The starting design was a 63-residue minibinder directed at a GlcG/HbpS family heme-binding protein from Chelativorans.

Target sequence: MSTATQPGYGASLSLADARRIADAASQTALAKSIPSVIAVVDAGGHLVLLERLDDTQFGSIRVAEAKARSAVAFKRPTKVFEESLAHTPRILALAEAMPVDGGFPLIVGGEIVGGIGAAGATPDEDAEVALSGVNALTSAAAGKD

Starting design: MKLDFFKKGSPAYKAFVELIKLAAKKADDPDLVEDAIEFIEENEDDYDIYLYVLIQVRRYLFQ

Structure prediction before any mutation:
Amino acid sequence: MSTATQPGYGASLSLADARRIADAASQTALAKSIPSVIAVVDAGGHLVLLERLDDTQFGSIRVAEAKARSAVAFKRPTKVFEESLAHTPRILALAEAMPVDGGFPLIVGGEIVGGIGAAGATPDEDAEVALSGVNALTSAAAGKD
Amino acid sequence: MKLDFFKKGSPAYKAFVELIKLAAKKADDPDLVEDAIEFIEENEDDYDIYLYVLIQVRRYLFQ
Repeated sequence: MSTATQPGYGASLSLADARRIADAASQTALAKSIPSVIAVVDAGGHLVLLERLDDTQFGSIRVAEAKARSAVAFKRPTKVFEESLAHTPRILALAEAMPVDGGFPLIVGGEIVGGIGAAGATPDEDAEVALSGVNALTSAAAGKD
Repeated sequence: MKLDFFKKGSPAYKAFVELIKLAAKKADDPDLVEDAIEFIEENEDDYDIYLYVLIQVRRYLFQ
């Protein structure tokens, strides 16, 4: 099977982009009263920005960052690993793979420029928060002024 | 109901417990097994607790 369908790694997103992406995610979390930590990592998986919304549990900080890094490291949403656990429990030994929804690669022009992760609530809520950041990237790429 | 690996007795839950046992042995911390399992079971609806423990277990195994 071909690996040509997976994006390559591109230049890392800027801090300004990370702020815009995280702001879109946090606005969704605030509007829906979802407790959240939001982490944005660069194309190498290194932290660029982390926000913990007020009263969100501190334990979610490392989880949010790990979800973002997992998405970049494996070029796929963390939900892929969540779904794999039913059939392949050994993925728990795969140190960078986070097996719960809420982490997404950030892709511009077919290349991975970073990742976003959210934690603090249910997996579906975490995914909704993080996906709002992903969508903010897509909206900017569509050329809105 | 969505994530069977939080269900006690599932194959994923059993694999997770085995990882905790391995980490406890490597860390020479026999209380780690009981403490981690109790923490997870008291908070089974909080997937971040499960993931936090997983992160810590992996740290002990791969440090």

The binder sat mainly on its third helix, where L51, L54 and I55 covered a hydrophobic patch formed by the target's V63, L92, M98, P99 and V100. Toward one end of that helix, D48 hydrogen-bonded to target S60 and G120; toward the other, R58 engaged the target's backbone between I91 and A97. The binder's first helix and N-terminal loop supplied flanking contacts.

All structures and outcomes here are model-based predictions, untested by experiment. Each candidate was made by mutating the reference, the best binder up to that point, and was compared with it.

## Candidate 1: L51V

L51, in the third helix, lay against target V63, M98, P99 and V100. Against the reference, the L51V variant lost on predicted affinity. Valine kept most of these neighbors but no longer reached P99. Its branching close to the backbone also suits helices poorly, which may have mattered more than its smaller size.

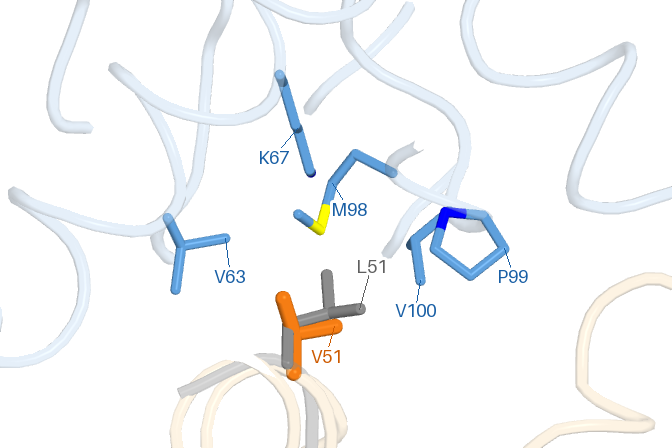
L51V beside target V63, M98, P99 and V100, with the old side chain gray, the new one orange and target residues blue. Only one of the repeated predictions is pictured each time, with dashes for its possible hydrogen bonds; the text goes by what most predictions agree on, which may be fewer bonds.

## Candidate 2: F5I+A15E

F5, in the N-terminal loop, rested on target L85, while A15, in the first helix, only grazed P89 and L92. With F5I+A15E, binding would probably be about the same, and the reference stood. Isoleucine still met L85, and glutamate reached target P89, R90 and L92, but binder K2 lost a salt bridge to target D124. Gains and losses may have cancelled.

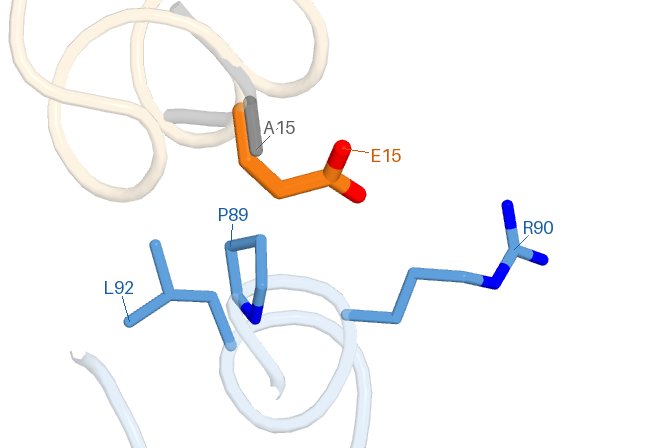
A15E near target P89, R90 and L92.

## Candidate 3: R58Q

R58 hydrogen-bonded to the backbone of target I91, L92, L94, A95 and A97. Introducing R58Q decreased the binder's predicted affinity. Glutamine retained only the bonds to L92 and L94. Shorter and uncharged, it probably could not replace a guanidinium group, which can donate hydrogen bonds to carbonyls all around a loop.

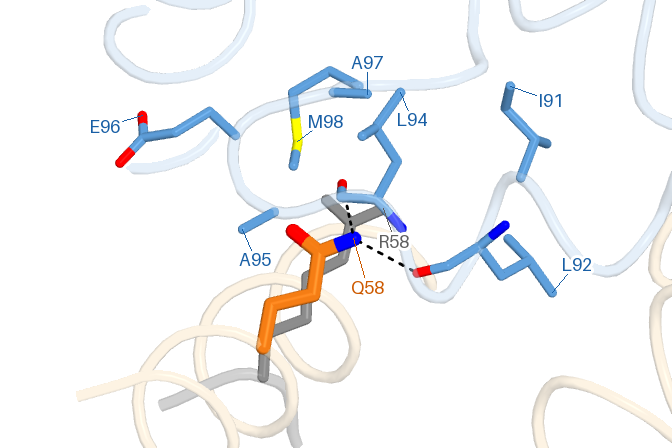
R58Q at the target segment from I91 to M98.

## Candidate 4: Y47L+L51R

Y47, early in the third helix, touched target V100 and P123, and L51 covered the adjoining hydrophobic patch. Benchmarked against the reference, Y47L+L51R ranked far lower for predicted binding. No reliable bound arrangement emerged. Burying arginine's charge among nonpolar groups was a plausible cause, although losing the tyrosine ring could also have contributed.

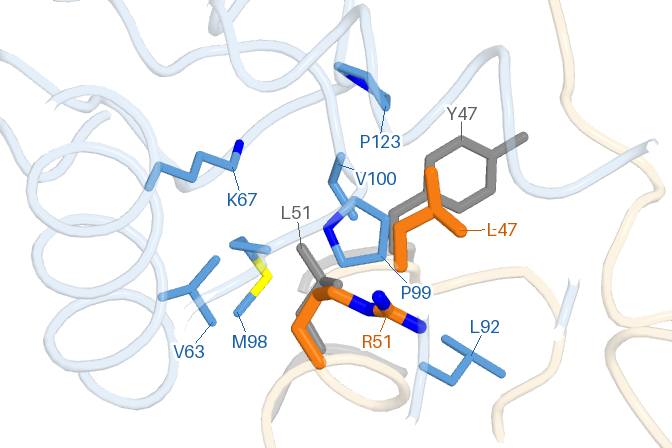
Y47L+L51R with target V63, M98, P99, V100 and P123.

## Candidate 5: A15E+F62Y

A15 lay just within reach of target P89 and L92, and F62, at the end of the third helix, leaned on A95. With A15E+F62Y, recognition of the target was predicted to improve, and this candidate became the reference.

E15 lay along target P89, R90 and L92 and formed a salt bridge with R90. Y62 kept the A95 contact and added a hydrogen bond to the backbone of target A93. Both seemed to supply polar partners at the edge of the interface, but neither was tried alone, and A15E had earlier given no net gain alongside F5I.

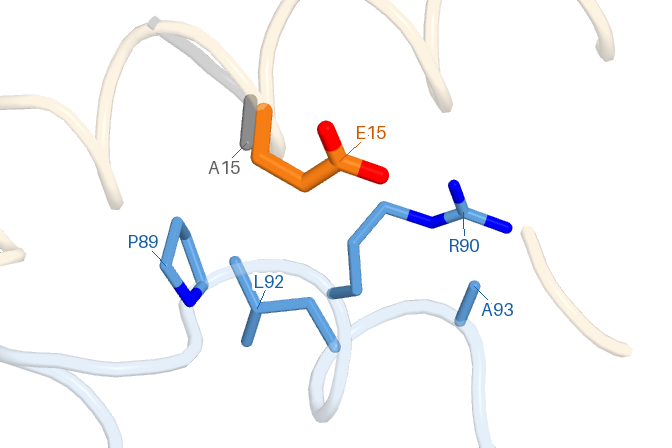
A15E with target P89, R90, L92 and A93.

## Candidate 6: R58W

In the new reference, R58 bonded to the backbone of target I91, L92, L94 and A97. Against that design, the R58W variant lost heavily on predicted affinity. It could not be placed on the target with confidence. Tryptophan's rigid ring, with its lone hydrogen-bond donor, was probably a poor match for a loop lined with carbonyls.

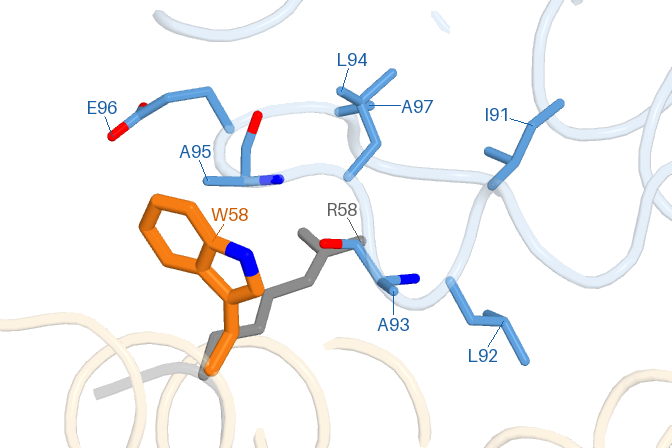
R58W laid onto the earlier design's pose, beside target I91 to A97.

## Candidate 7: R58F

This mutation replaced the same loop-binding arginine with phenylalanine. If R58F were made, binding would probably be severely compromised. Again no dependable pose was found. Phenylalanine's side chain donates no hydrogen bonds, so the target's carbonyls would presumably have been left without a partner.

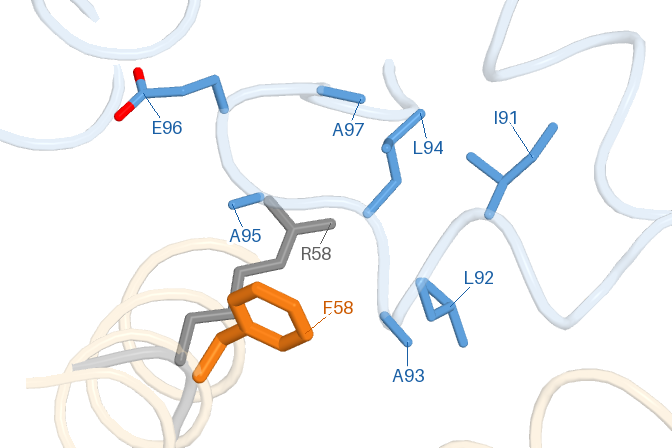
R58F laid onto the earlier design's pose, beside target I91 to A97.

## Candidate 8: F6M+E18R

F6, in the N-terminal loop, brushed target V100, while E18, in the first helix, had no lasting target contact. Introducing F6M+E18R increased predicted affinity, and both mutations were carried forward.

Their own contacts did not explain the gain: M6 held no steady contact, and R18 sat near the like charge of target R90. Nearby, however, binder D4 gained a hydrogen bond to the backbone of target A86, and binder F5 reached L92. The loop may have settled more favorably.

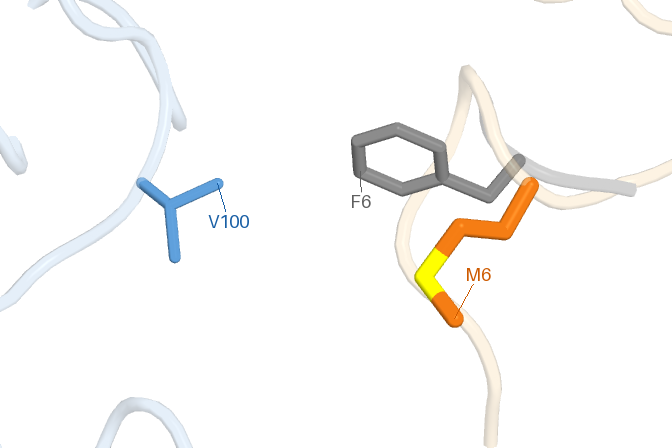
F6M near target V100.

## Candidate 9: E15W+L54D

E15 paired with target R90 and touched P89 and L92; L54, in the third helix, lay against L92 and P99. Benchmarked against the reference, E15W+L54D ranked far lower for predicted binding. The complex had no well-defined arrangement. The pair removed a salt bridge and put a carboxylate against a nonpolar surface, and either might have been enough.

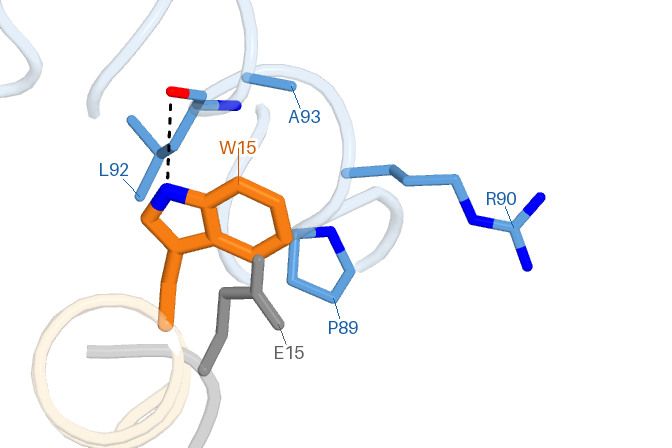
E15W with target P89, R90, L92 and A93.

## Candidate 10: E15D

E15D shortened the side chain that spanned target P89, R90 and L92 while preserving its charge. Recognition of the target was predicted to deteriorate sharply. Aspartate touched only P89 and made no salt bridge. Charge alone evidently did not suffice: glutamate's extra methylene probably provided the necessary reach, and aspartate is also less favorable in a helix.

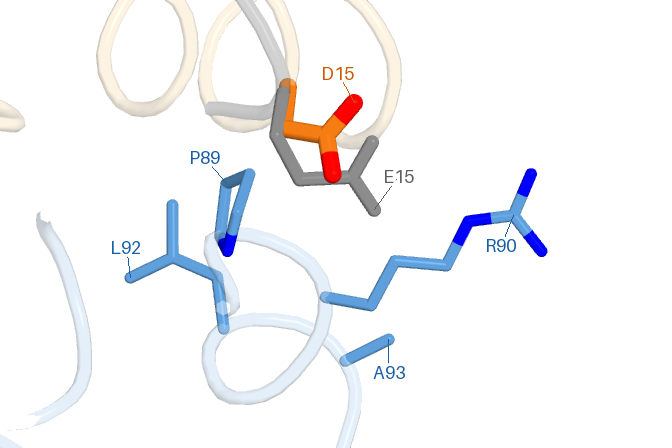
E15D with target P89, R90, L92 and A93.

## Candidate 11: Y47D+D48A

Y47 now rested on target T122 and P123. D48 touched V63 and hydrogen-bonded to S60 and the G120 backbone, despite lying near target D126. Against the reference, the Y47D+D48A variant lost by a wide margin on predicted affinity.

A48 made only glancing contacts, while D47 kept P123 but brought its own negative charge near D126. The pair thus gave up hydrogen bonds and an aromatic surface, probably without relieving the repulsion.

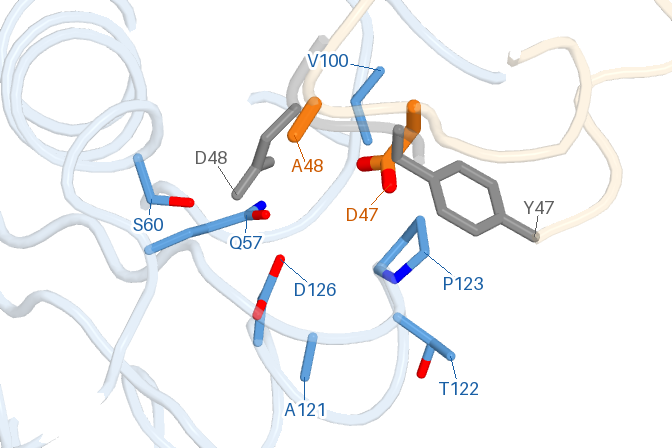
Y47D+D48A with target Q57, S60, T122, P123 and D126.

## Candidate 12: L51A

L51 still contacted target V63, M98, P99 and V100. If L51A were made, binding would probably be improved, and this candidate became the reference.

Alanine touched only V63, but binder D48 gained close contact with target S60, and binder I55 with target R62. A small side chain may have let the helix seat more snugly. Since valine had fared worse than leucine, albeit in an earlier background, size was probably not the whole explanation; alanine's strong preference for helices may also have counted.

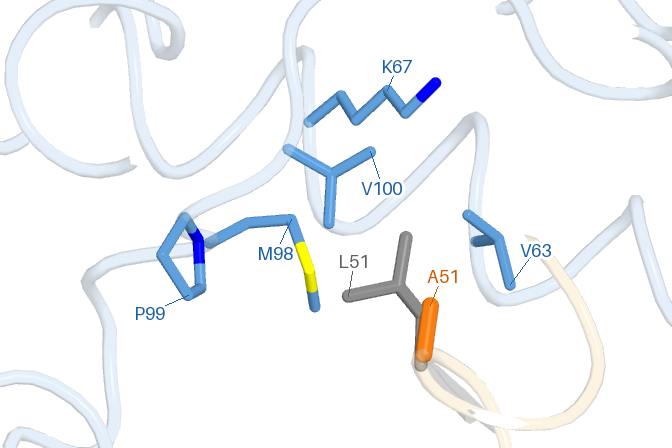
L51A with target V63, M98, P99 and V100.

## Candidate 13: K2F+D4K

In the N-terminal loop, K2 by now had no steady partner, whereas D4 lay against target L85 and A86. Introducing K2F+D4K greatly decreased predicted affinity. Neither new side chain held onto the target. Binder L3 lost V100 and P123, and binder F5 moved from L92 toward E82, E83 and A86, suggesting that the loop had been displaced.

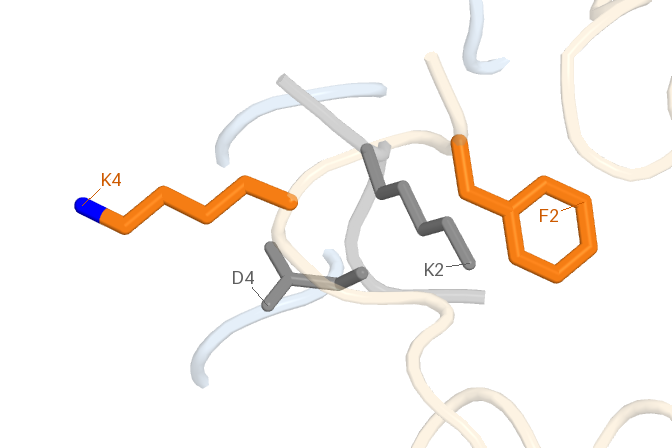
K2F+D4K, with the old binder laid onto the new pose and no target residue close enough to draw.

## Candidate 14: K2F+D46N

K2 was free of the target, and D46, just before the third helix, only skimmed target Q57. Benchmarked against the reference, K2F+D46N ranked far lower for predicted binding. Yet F2 made a backbone hydrogen bond to target E82 and touched L85 and V100, while N46 hydrogen-bonded to Q57. These added contacts did not account for the loss.

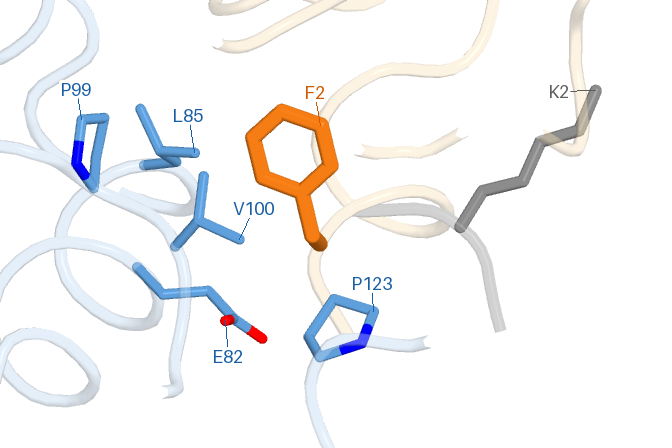
K2F near target E82, L85 and V100, with the old binder laid onto the new pose.

## Candidate 15: K2F+R59D

Binder R59, in the third helix, faced the like charge of target R62, and K2 lacked a regular partner. With K2F+R59D, recognition was predicted to deteriorate greatly.

D59 formed a salt bridge with target R62, and F2 settled against E82, L85, P99 and V100. Binder L3, however, lost E82, V100 and P123. Phenylalanine may have taken over part of that leucine's site and disturbed the loop.

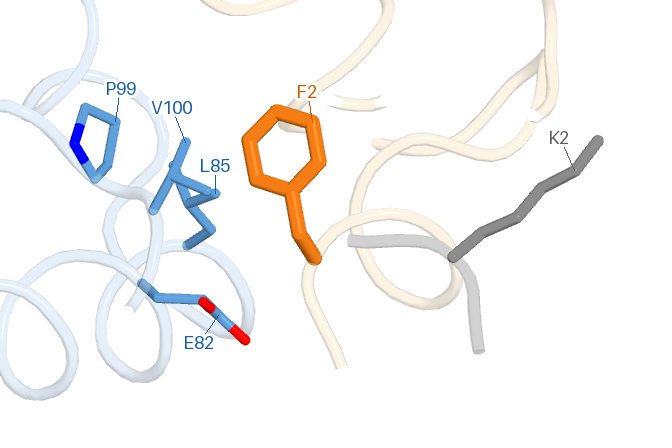
K2F near target E82, L85, P99 and V100, with the old binder laid onto the new pose.

## Candidate 16: M1S+R59D

M1, at the binder's N-terminus, had no sustained contact, and R59 lay near target R62. Against the reference, the M1S+R59D variant roughly tied on predicted affinity and was not retained.

S1 stayed free, while D59 again paired with target R62. Exposed salt bridges often gain little over solvation by water, which may explain the tie. The result also pointed to K2F, common to the preceding large losses, as their likely cause, though it was never tried alone.

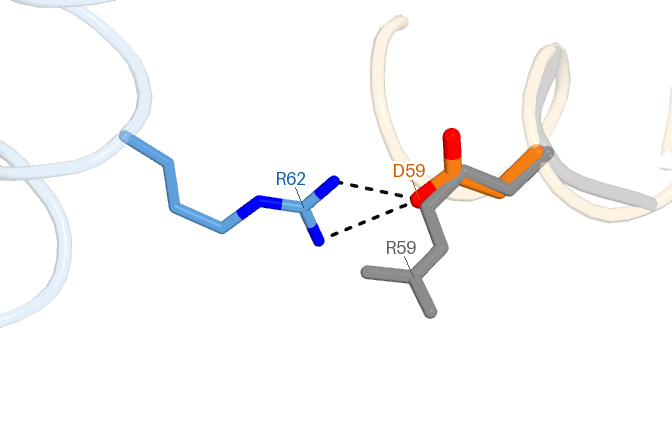
R59D beside target R62.

## Candidate 17: R58F+R59W

R58 bonded to the target's backbone between I91 and A97, and R59 faced target R62. If R58F+R59W were made, binding would probably be compromised. This time a pose was obtained, in which F58 touched target A93 and A95 and W59 found no stable partner. Nonpolar contact apparently could not replace arginine's hydrogen bonds.

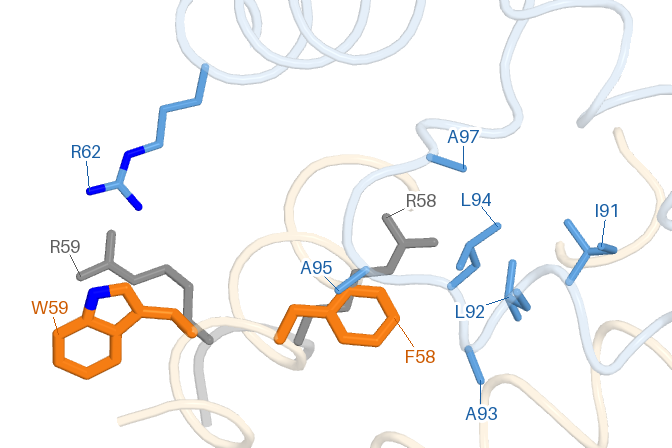
R58F+R59W with target R62, A93 and A95.

## Candidate 18: A12G+F16M

In the first helix, A12 lightly touched target L85, P89 and L92, and F16 grazed L92. Introducing A12G+F16M decreased predicted affinity. Both replacements kept those faint contacts, which therefore offered little explanation. Glycine may have loosened the helix, or losing the aromatic ring may have weakened the binder's own core.

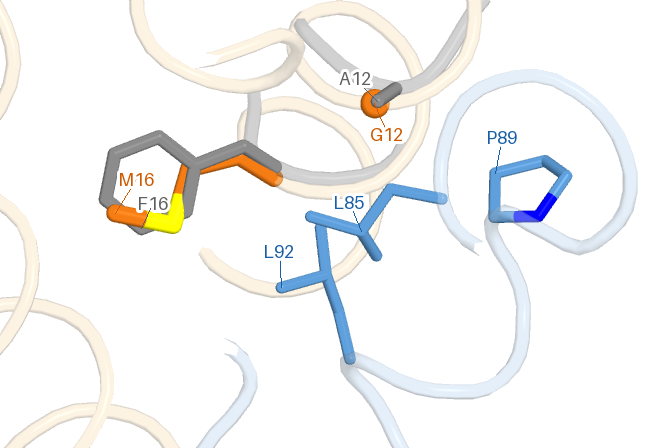
A12G+F16M near target L85, P89 and L92.

## What the target wanted from a binder

The best design was candidate 12, which carried F6M+A15E+E18R+L51A+F62Y. It was predicted to bind far better than the starting design, with a confidently modelled interface.

Final design: MKLDFMKKGSPAYKEFVRLIKLAAKKADDPDLVEDAIEFIEENEDDYDIYAYVLIQVRRYLYQ

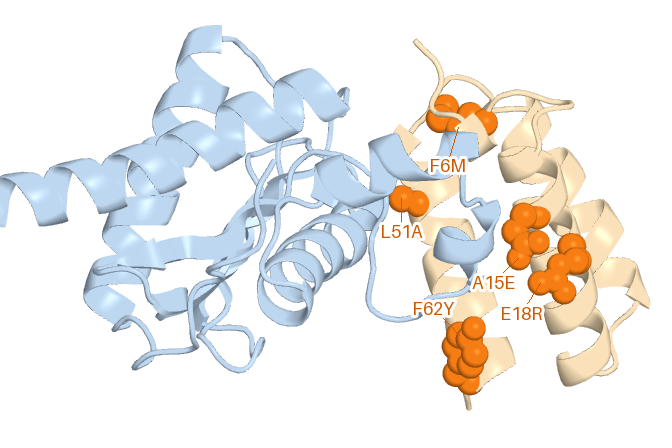
The final complex, with the target pale blue, the binder pale orange and side chains that differ from the start as orange spheres.

The predictions favored arginine at binder position 58, bonding to the target's backbone from I91 to A97, and glutamate at 15, long enough to lie along target P89, R90 and L92, although its salt bridge did not persist in the final model. At 51, opposite target V63, they preferred alanine to leucine, and leucine to valine.

Around these positions, the favored designs kept hydrophobic L54 and I55 on the target's nonpolar patch, Y47 against T122 and P123, and D48 bonded to S60 and G120. Binder L3 and F5 covered the flank around target L85 and V100, and Y62 bonded to the A93 backbone. None of these was varied alone, so their individual worth remained less certain.

The predictions argued against glutamine or aromatic rings at 58 and aspartate at 15. On the evidence of paired mutations, they also disfavored charge at 51 or 54, phenylalanine at 2 and glycine at 12. Added contacts were a poor guide by themselves: what the predictions favored was well-placed polar groups around a closely seated helix.